# Side-chain changes in a minibinder against ATP-dependent Clp protease

Target, ATP-dependent Clp protease (possibly a single domain): MYQSVNGKRVPEPHYATWKALFQRCYGDNSKYHTGCEVVEDWWLFSEFWKWMDTQEWKRDAKKFTLDKDLKIPGNRIYSPETCMFVPPQINTLFGIRQAARGDLPLGVTLRKDVNKYLVHCHRDGKIVHGGHFDDPQTAHKVWQEMKLEEMKLQAIKNKDEIWLFAIKRAITILENDLKNNKETITLVKFI

Starting binder, 65 residues: MTKREKLRILVNKYFPIMDKEVAKLYQKNAGTTDLSEKDFKELIEFLQEQKEIMLKEYREIEAEQ

Computed backbone of the complex, before any changes:
Amino acid sequence: MYQSVNGKRVPEPHYATWKALFQRCYGDNSKYHTGCEVVEDWWLFSEFWKWMDTQEWKRDAKKFTLDKDLKIPGNRIYSPETCMFVPPQINTLFGIRQAARGDLPLGVTLRKDVNKYLVHCHRDGKIVHGGHFDDPQTAHKVWQEMKLEEMKLQAIKNKDEIWLFAIKRAITILENDLKNNKETITLVKFI
Amino acid sequence: MTKREKLRILVNKYFPIMDKEVAKLYQKNAGTTDLSEKDFKELIEFLQEQKEIMLKEYREIEAEQ
């Protein structure tokens, strides 16, 4: 949560976004974004500011975040060609914060007290549980089916949004992985 | 020292300087909805000057690789 300093509002969104971008790539917390870079032109604030003004980041009351991964999967560079603004719930949909813990597949955690694999999937901002399993690959397949259903619902909900292509791509990834009995490594690019 | 550690030091060197100037200009304009044309131009020129120095150091770090 962002608070006012001396009763004044937060500085202009352009500078705040630009500063957060550099802190993400190069700041003290940059270990979570290892290898991310900012394109040289954007080291000039006026170039970033001009680009940001061409984007639809103020729509309604929704909060938007800068994303570099949906347009060009595997990309490590923030630039006009790679970035778009998306609502935070869209980032959550693609599992950026669901990275595997050790060797466990997406959507699967180990419940050590009973040595069972637990399946969980987000739906409408809540965690939905898919059950317990003896085998992590079986648990993962259940997650893939749950996630595919969620992605199909989200495609309908977001039919007019600029990020629809990424949802459709995730659907194709999940469908192909299920058909070929493969683990889903990421929802943003084909492996 | 790694390239990324050098870049982290670079960012930590210049952003506090820029933060102070941005804050001063927004406080000066607190009775308005936007910065004046003159103050906006001054902010852009200040950030441009800091970017020139920062970009030069960035390029020196890149050249070492």

The site is largely helical and aromatic: target Tyr15, Trp18, Phe22, Tyr26, Trp43 and Phe45, accompanied by charged Lys19, Asp28, Glu37 and Glu40. Two binder helices lie against it. All structures and outcomes here are computed, so the rankings reflect predictions rather than measured affinities.

Each variant is made from, and compared with, the incumbent, the best design so far. Residues are the binder's unless marked as the target's.

## 1. Positions 10 and 58

Leucine 10 changes to histidine and tyrosine 58 to leucine; both originally rest against target Trp43. Predicted affinity is about the same, and the starting design stays. Neither replacement holds a contact, but the binder shifts and Arg4 gains a salt bridge to target Glu37, possibly compensating.

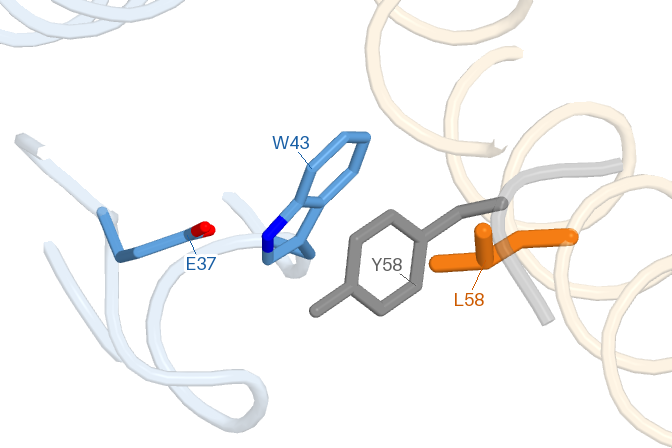
Tyrosine 58 (gray) to leucine (orange), with target Glu37 and Trp43 (blue). Here and below, any dashes link polar atoms that lie close in one sampled model; the discussion ignores those that don't recur across predictions.

## 2. Position 62

Glutamate 62, a second-helix residue without a regular target partner, changes to lysine. The variant is superior by the score and becomes the incumbent. Lys62 forms a salt bridge with target Glu37, suggesting that positive charge suits this acidic patch.

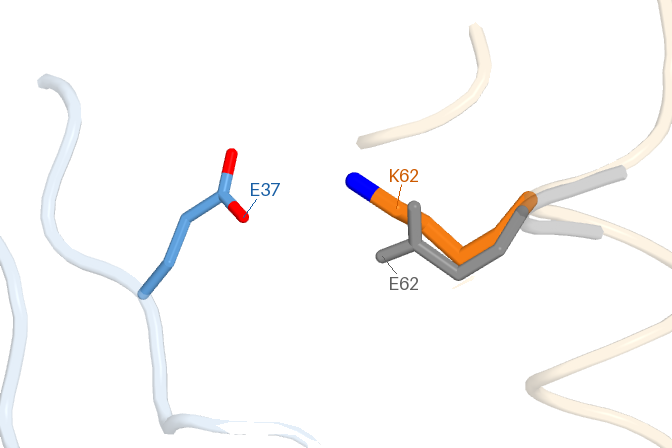
Glutamate 62 to lysine beside target Glu37, with the old binder overlaid on the new pose.

## 3. Positions 24 and 45

Lysine 24 changes to tyrosine and glutamate 45 to aspartate; neither original consistently touches the target. Predicted affinity is higher, and both changes carry forward. The replacements also lack lasting contacts, but the binder repositions: Val22 meets target Phe45, while Asn12 loses its hydrogen bond to target Asp28. The contacts offer no clear explanation.

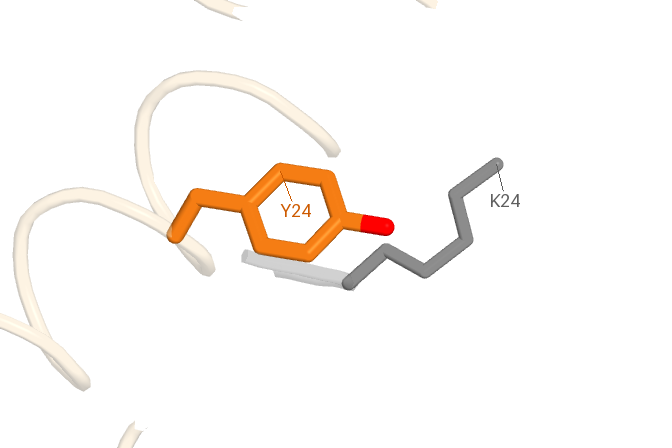
Lysine 24 to tyrosine, with the old binder overlaid on the new pose and no target residue nearby.

## 4. Positions 10 and 54

Leucine 10 changes to tyrosine and methionine 54 to valine, altering contacts with target Trp43 from both helices. This variant is inferior by the score. Val54 still reaches that ring, but Tyr10 does not, and Leu7 loses target Tyr26 and Trp43. Looser hydrophobic packing is a plausible cause.

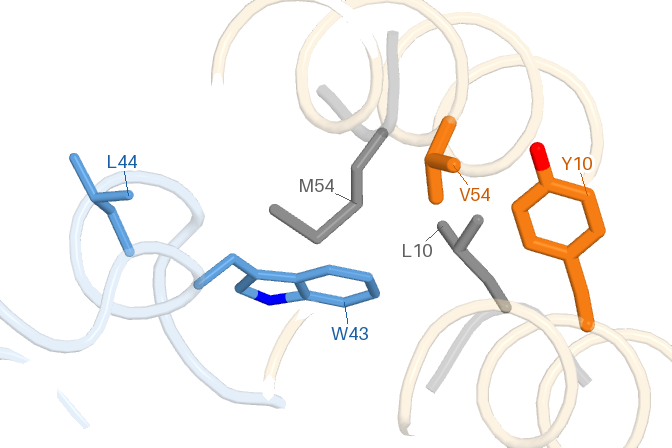
Methionine 54 to valine and leucine 10 to tyrosine, with target Trp43 and Leu44.

## 5. Positions 8 and 10

Arginine 8, against target Tyr26, changes to tyrosine, and leucine 10, against target Trp43, to valine. Predicted affinity is lower. Tyr8 adds a hydrogen bond to target Asp28, but positions 7 and 10 lose target Trp43 and Val11 loses target Phe22, which may outweigh it.

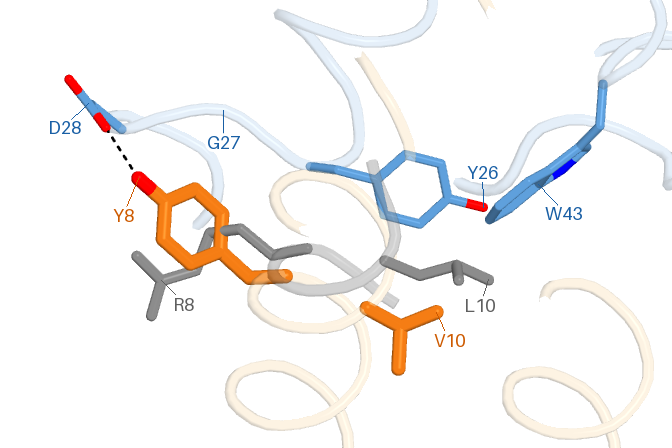
Arginine 8 to tyrosine and leucine 10 to valine, with target Tyr26, Gly27, Asp28 and Trp43.

## 6. Position 58

Tyrosine 58, lying against target Glu40 and Trp43, changes to lysine. The result is far inferior by the score. The variant cannot be placed reliably, so its contacts are unknown; a flexible, charged chain may substitute poorly beside the target's indole ring.

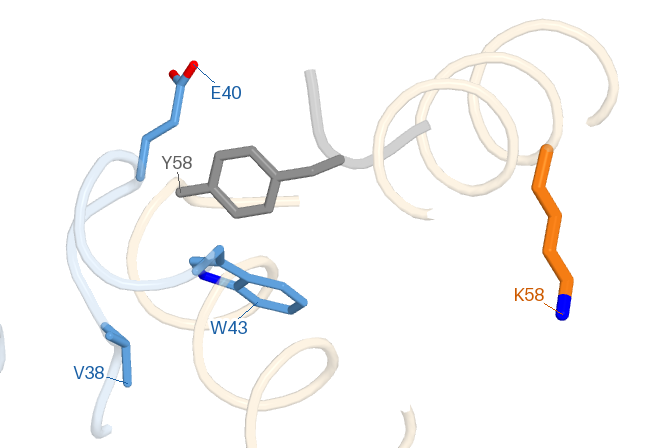
Tyrosine 58 to lysine, overlaid on the earlier pose, with target Val38, Glu40 and Trp43.

## 7. Positions 10 and 55

Leucine 10, touching target Trp43, changes to phenylalanine, and leucine 55, touching target Leu44, to tryptophan. Predicted affinity is much lower. Both new rings contact target Trp43, while Leu7 and Met54 lose it, suggesting that the added bulk displaces neighbors.

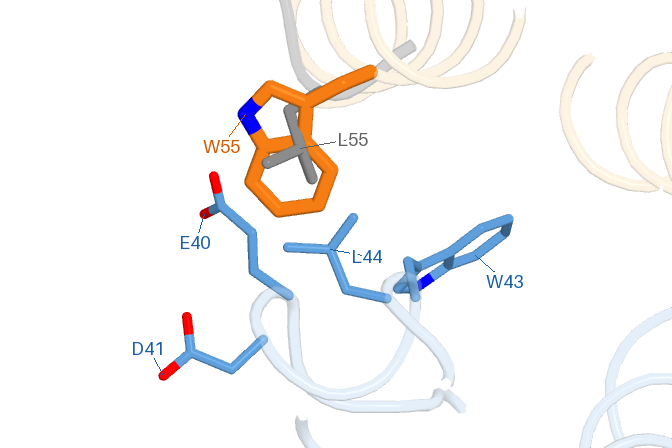
Leucine 55 to tryptophan, with target Glu40, Asp41, Trp43 and Leu44.

## 8. Positions 18 and 54

Methionine 18, on target Trp18, changes to isoleucine, and methionine 54, on target Trp43, to tryptophan. By the score, the pair is inferior. Both keep their partners, leaving the decline unexplained by contacts; flexible methionines may simply fit better.

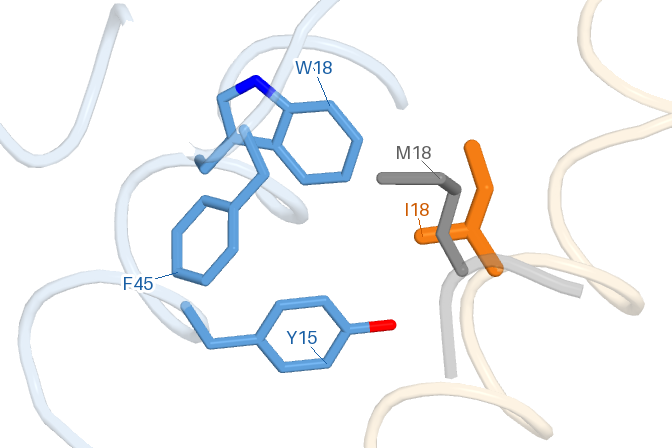
Methionine 18 to isoleucine, with target Tyr15, Trp18 and Phe45.

## 9. Positions 8 and 59

Arginine 8, against target Tyr26, changes to glutamate, and arginine 59, salt-bridged to target Glu40, to glutamine. The variant has lower predicted affinity. Both replacements form hydrogen bonds, but Glu8 brings negative charge near target Asp28, and neutral Gln59 cannot sustain the salt bridge. Either electrostatic cost could contribute.

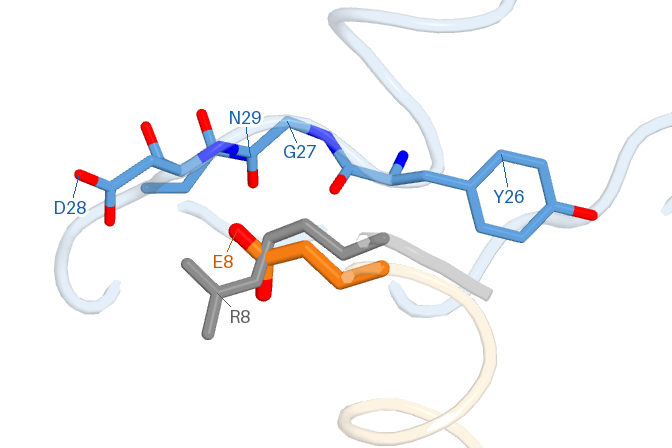
Arginine 8 to glutamate, with target Tyr26, Gly27 and Asp28.

## 10. Positions 55 and 58

Leucine 55, on target Leu44, changes to alanine, and tyrosine 58, on target Glu40 and Trp43, to valine. This combination is markedly inferior by the score. Ala55 only grazes target Glu40, Val58 holds no contact, and Asp19 loses its salt bridge to target Lys19. Shortening both side chains probably sacrifices too much packing.

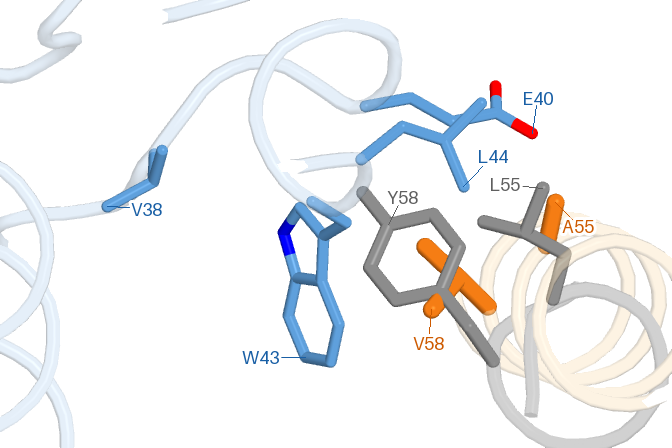
Tyrosine 58 to valine and leucine 55 to alanine, with target Glu40, Trp43 and Leu44.

## 11. Position 58

Tyrosine 58, the partner of target Glu40 and Trp43, changes to arginine. Predicted affinity is far lower. Arg58 keeps both partners and forms a salt bridge with the glutamate, but the binder moves, separating Leu10 from target Trp43 and Val22 from target Phe45. The charge pair apparently fails to repay that disruption.

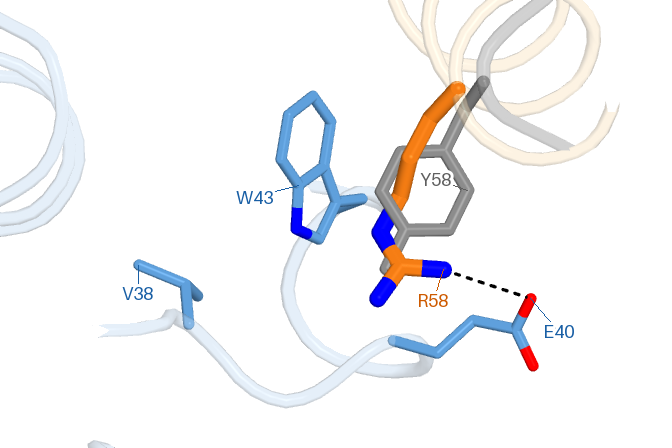
Tyrosine 58 to arginine, with target Val38, Glu40 and Trp43.

## 12. Positions 11 and 58

Valine 11, among target Phe22, Tyr26 and Trp43, changes to threonine, and tyrosine 58, on target Glu40 and Trp43, to tryptophan. The variant is inferior by the score. Trp58 preserves its contacts, whereas Thr11 keeps only target Phe22. A hydroxyl may suit this aromatic cluster poorly, though its effect is not isolated.

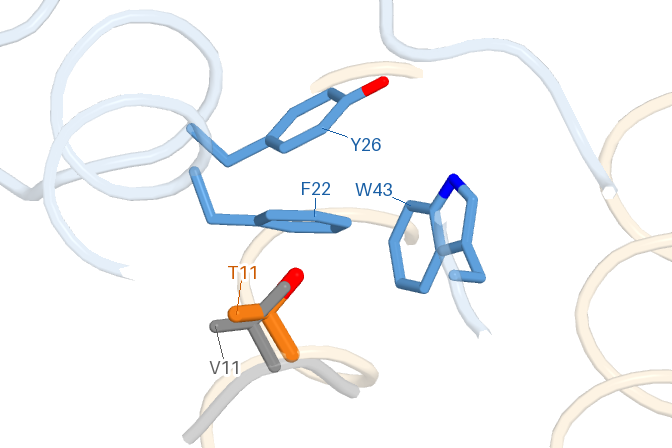
Valine 11 to threonine, with target Phe22, Tyr26 and Trp43.

## 13. Position 11

Valine 11, in that same aromatic cluster, changes to methionine. Predicted affinity is essentially unchanged, so valine stays. Met11 retains the same partners, suggesting room for a longer nonpolar chain but little benefit from it.

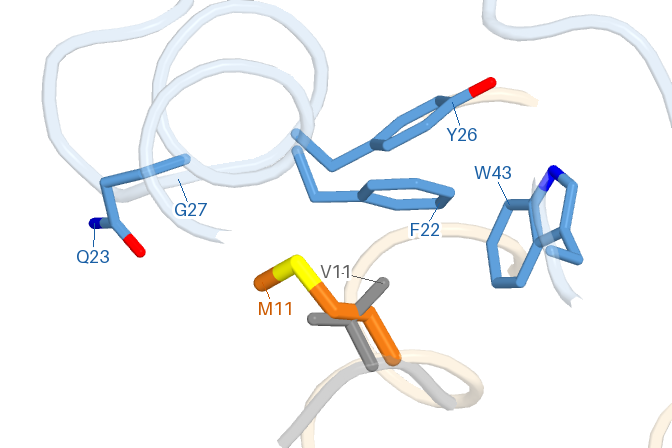
Valine 11 to methionine, with target Phe22, Tyr26 and Trp43.

## 14. Positions 18 and 22

Methionine 18, on target Trp18, changes to glutamine, and valine 22, on target Met1, Tyr15 and Phe45, to leucine. Predicted affinity is higher, making this the incumbent. Both positions keep their aromatic partners, and Gln18 adds hydrogen bonds to the backbone of target Trp43 and Phe45. Its amide may explain the gain, although Leu22 could contribute.

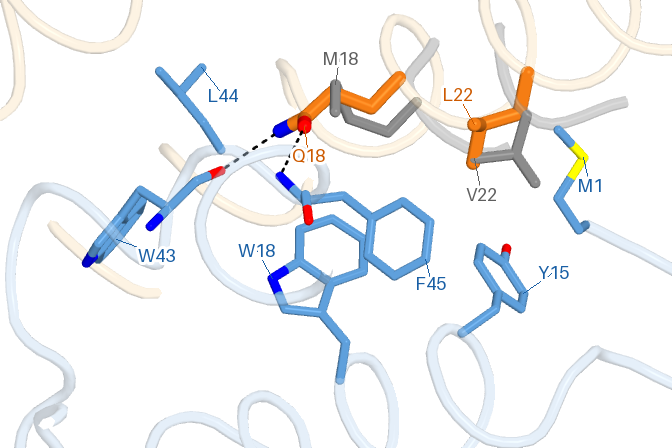
Methionine 18 to glutamine and valine 22 to leucine, with target Tyr15, Trp18, Trp43 and Phe45.

## 15. Positions 22 and 54

Leucine 22, against target Tyr15 and Phe45, changes to valine, and methionine 54, against target Trp43, to lysine. The variant is greatly inferior by the score, and its placement is uncertain. Since earlier incumbents carry Val22, the charge introduced beside target Trp43 is the likelier cause.

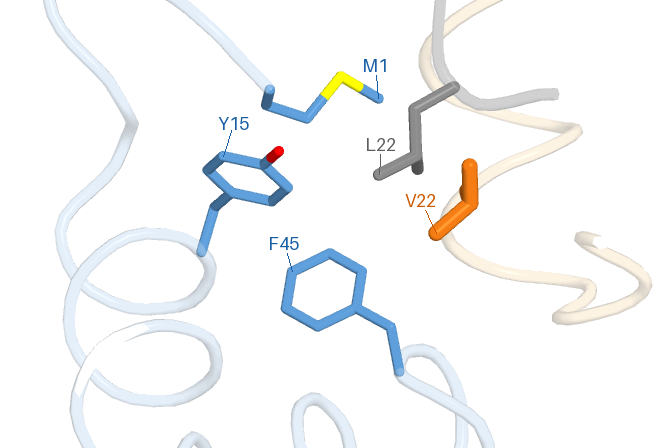
Leucine 22 to valine, overlaid on the earlier pose, with target Met1, Tyr15 and Phe45.

## 16. Positions 18 and 58

Glutamine 18, touching target Trp18 and bonded to the target backbone, changes to phenylalanine; tyrosine 58, on target Glu40 and Trp43, changes to valine. The result is comparable by the score, and the incumbent stands. Phe18 finds no lasting partner, but Val58 contacts target Trp43 and Lys62 hydrogen-bonds to the backbone of target Val38, perhaps offsetting the losses.

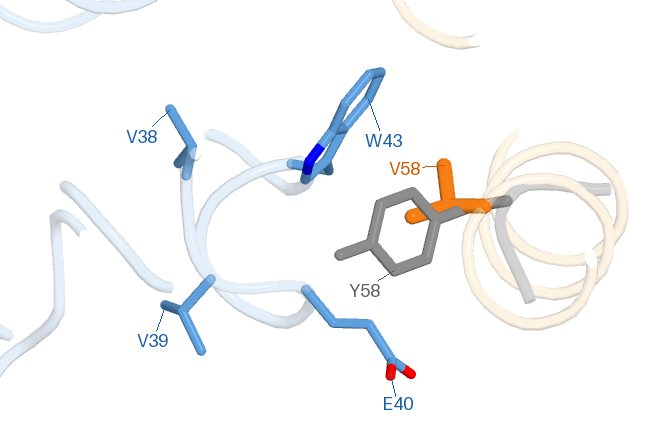
Tyrosine 58 to valine, with target Val38, Glu40 and Trp43.

## 17. Positions 22 and 58

Leucine 22, on target Tyr15 and Phe45, changes to glutamate, and tyrosine 58, on target Glu40 and Trp43, to phenylalanine. Predicted affinity is sharply lower. Phe58 keeps both partners, while Glu22 merely brushes its neighbors. A carboxylate probably suits this nonpolar patch badly, though the missing tyrosine hydroxyl may also matter.

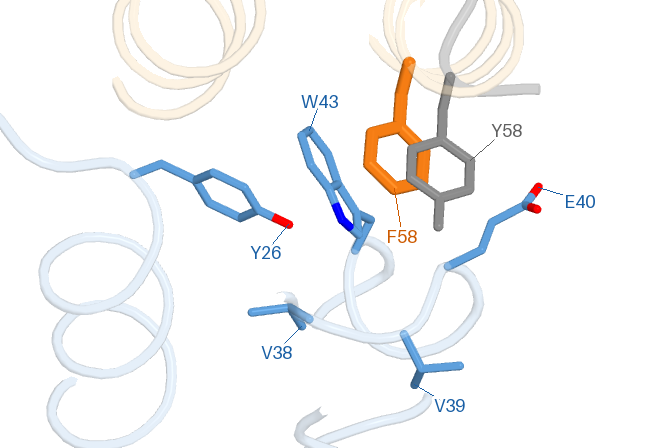
Tyrosine 58 to phenylalanine, with target Tyr26, Glu40 and Trp43.

## 18. Positions 15 and 22

Phenylalanine 15, against target Trp18, Phe22 and Trp43, changes to leucine, and leucine 22, against target Tyr15 and Phe45, to valine. The variant is superior by the score, and both changes are kept. Leu15 gives up only target Trp43, and Val22 retains both partners. Tyr14 now meets both target tryptophans and hydrogen-bonds to the backbone of target Trp43; the smaller side chains may let it approach.

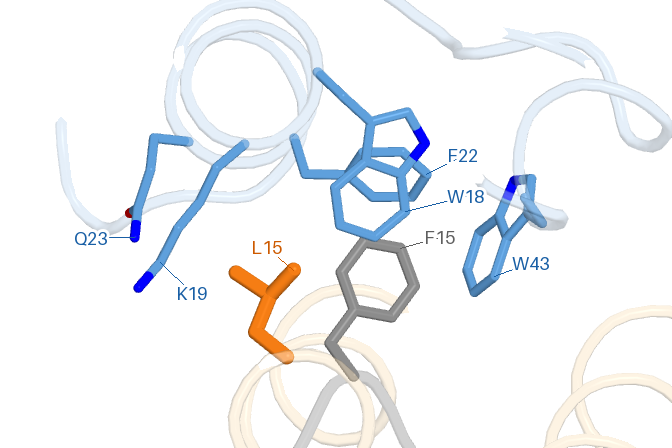
Phenylalanine 15 to leucine, with target Trp18, Phe22 and Trp43.

## What the predictions favor

Variant 18 is the best overall, with far higher predicted affinity than the start: MTKREKLRILVNKYLPIQDKEVAYLYQKNAGTTDLSEKDFKELIDFLQEQKEIMLKEYREIKAEQ

It carries Leu15, Gln18, Tyr24, Asp45 and Lys62, with position 22 back at valine, and its interface is modelled with confidence.

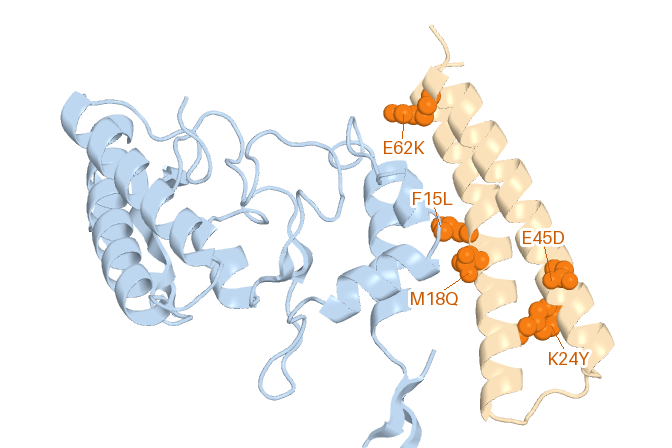
The final complex, with the target pale blue, the binder pale orange and side chains differing from the start as orange spheres.

On the first helix, the predictions favor moderately sized nonpolar residues (Leu7, Leu10, Val11, Leu15 and Val22) against the target's aromatic rings, supported by Tyr14 and Gln18. Polar anchors accompany them: Arg4 bonds to the target backbone, and Asp19 pairs with target Lys19. On the second helix, they favor Leu55 and Tyr58 covering target Trp43, with positive Arg59 and Lys62 facing target Glu40 and Glu37.

The clearest thing to avoid is positive charge at position 58, where smaller nonpolar residues are tolerated in some combinations. Paired changes argue more tentatively against replacing Met54, crowding target Trp43, shortening positions 55 and 58 together, making position 11 polar, or placing acidic residues at 8 or 22.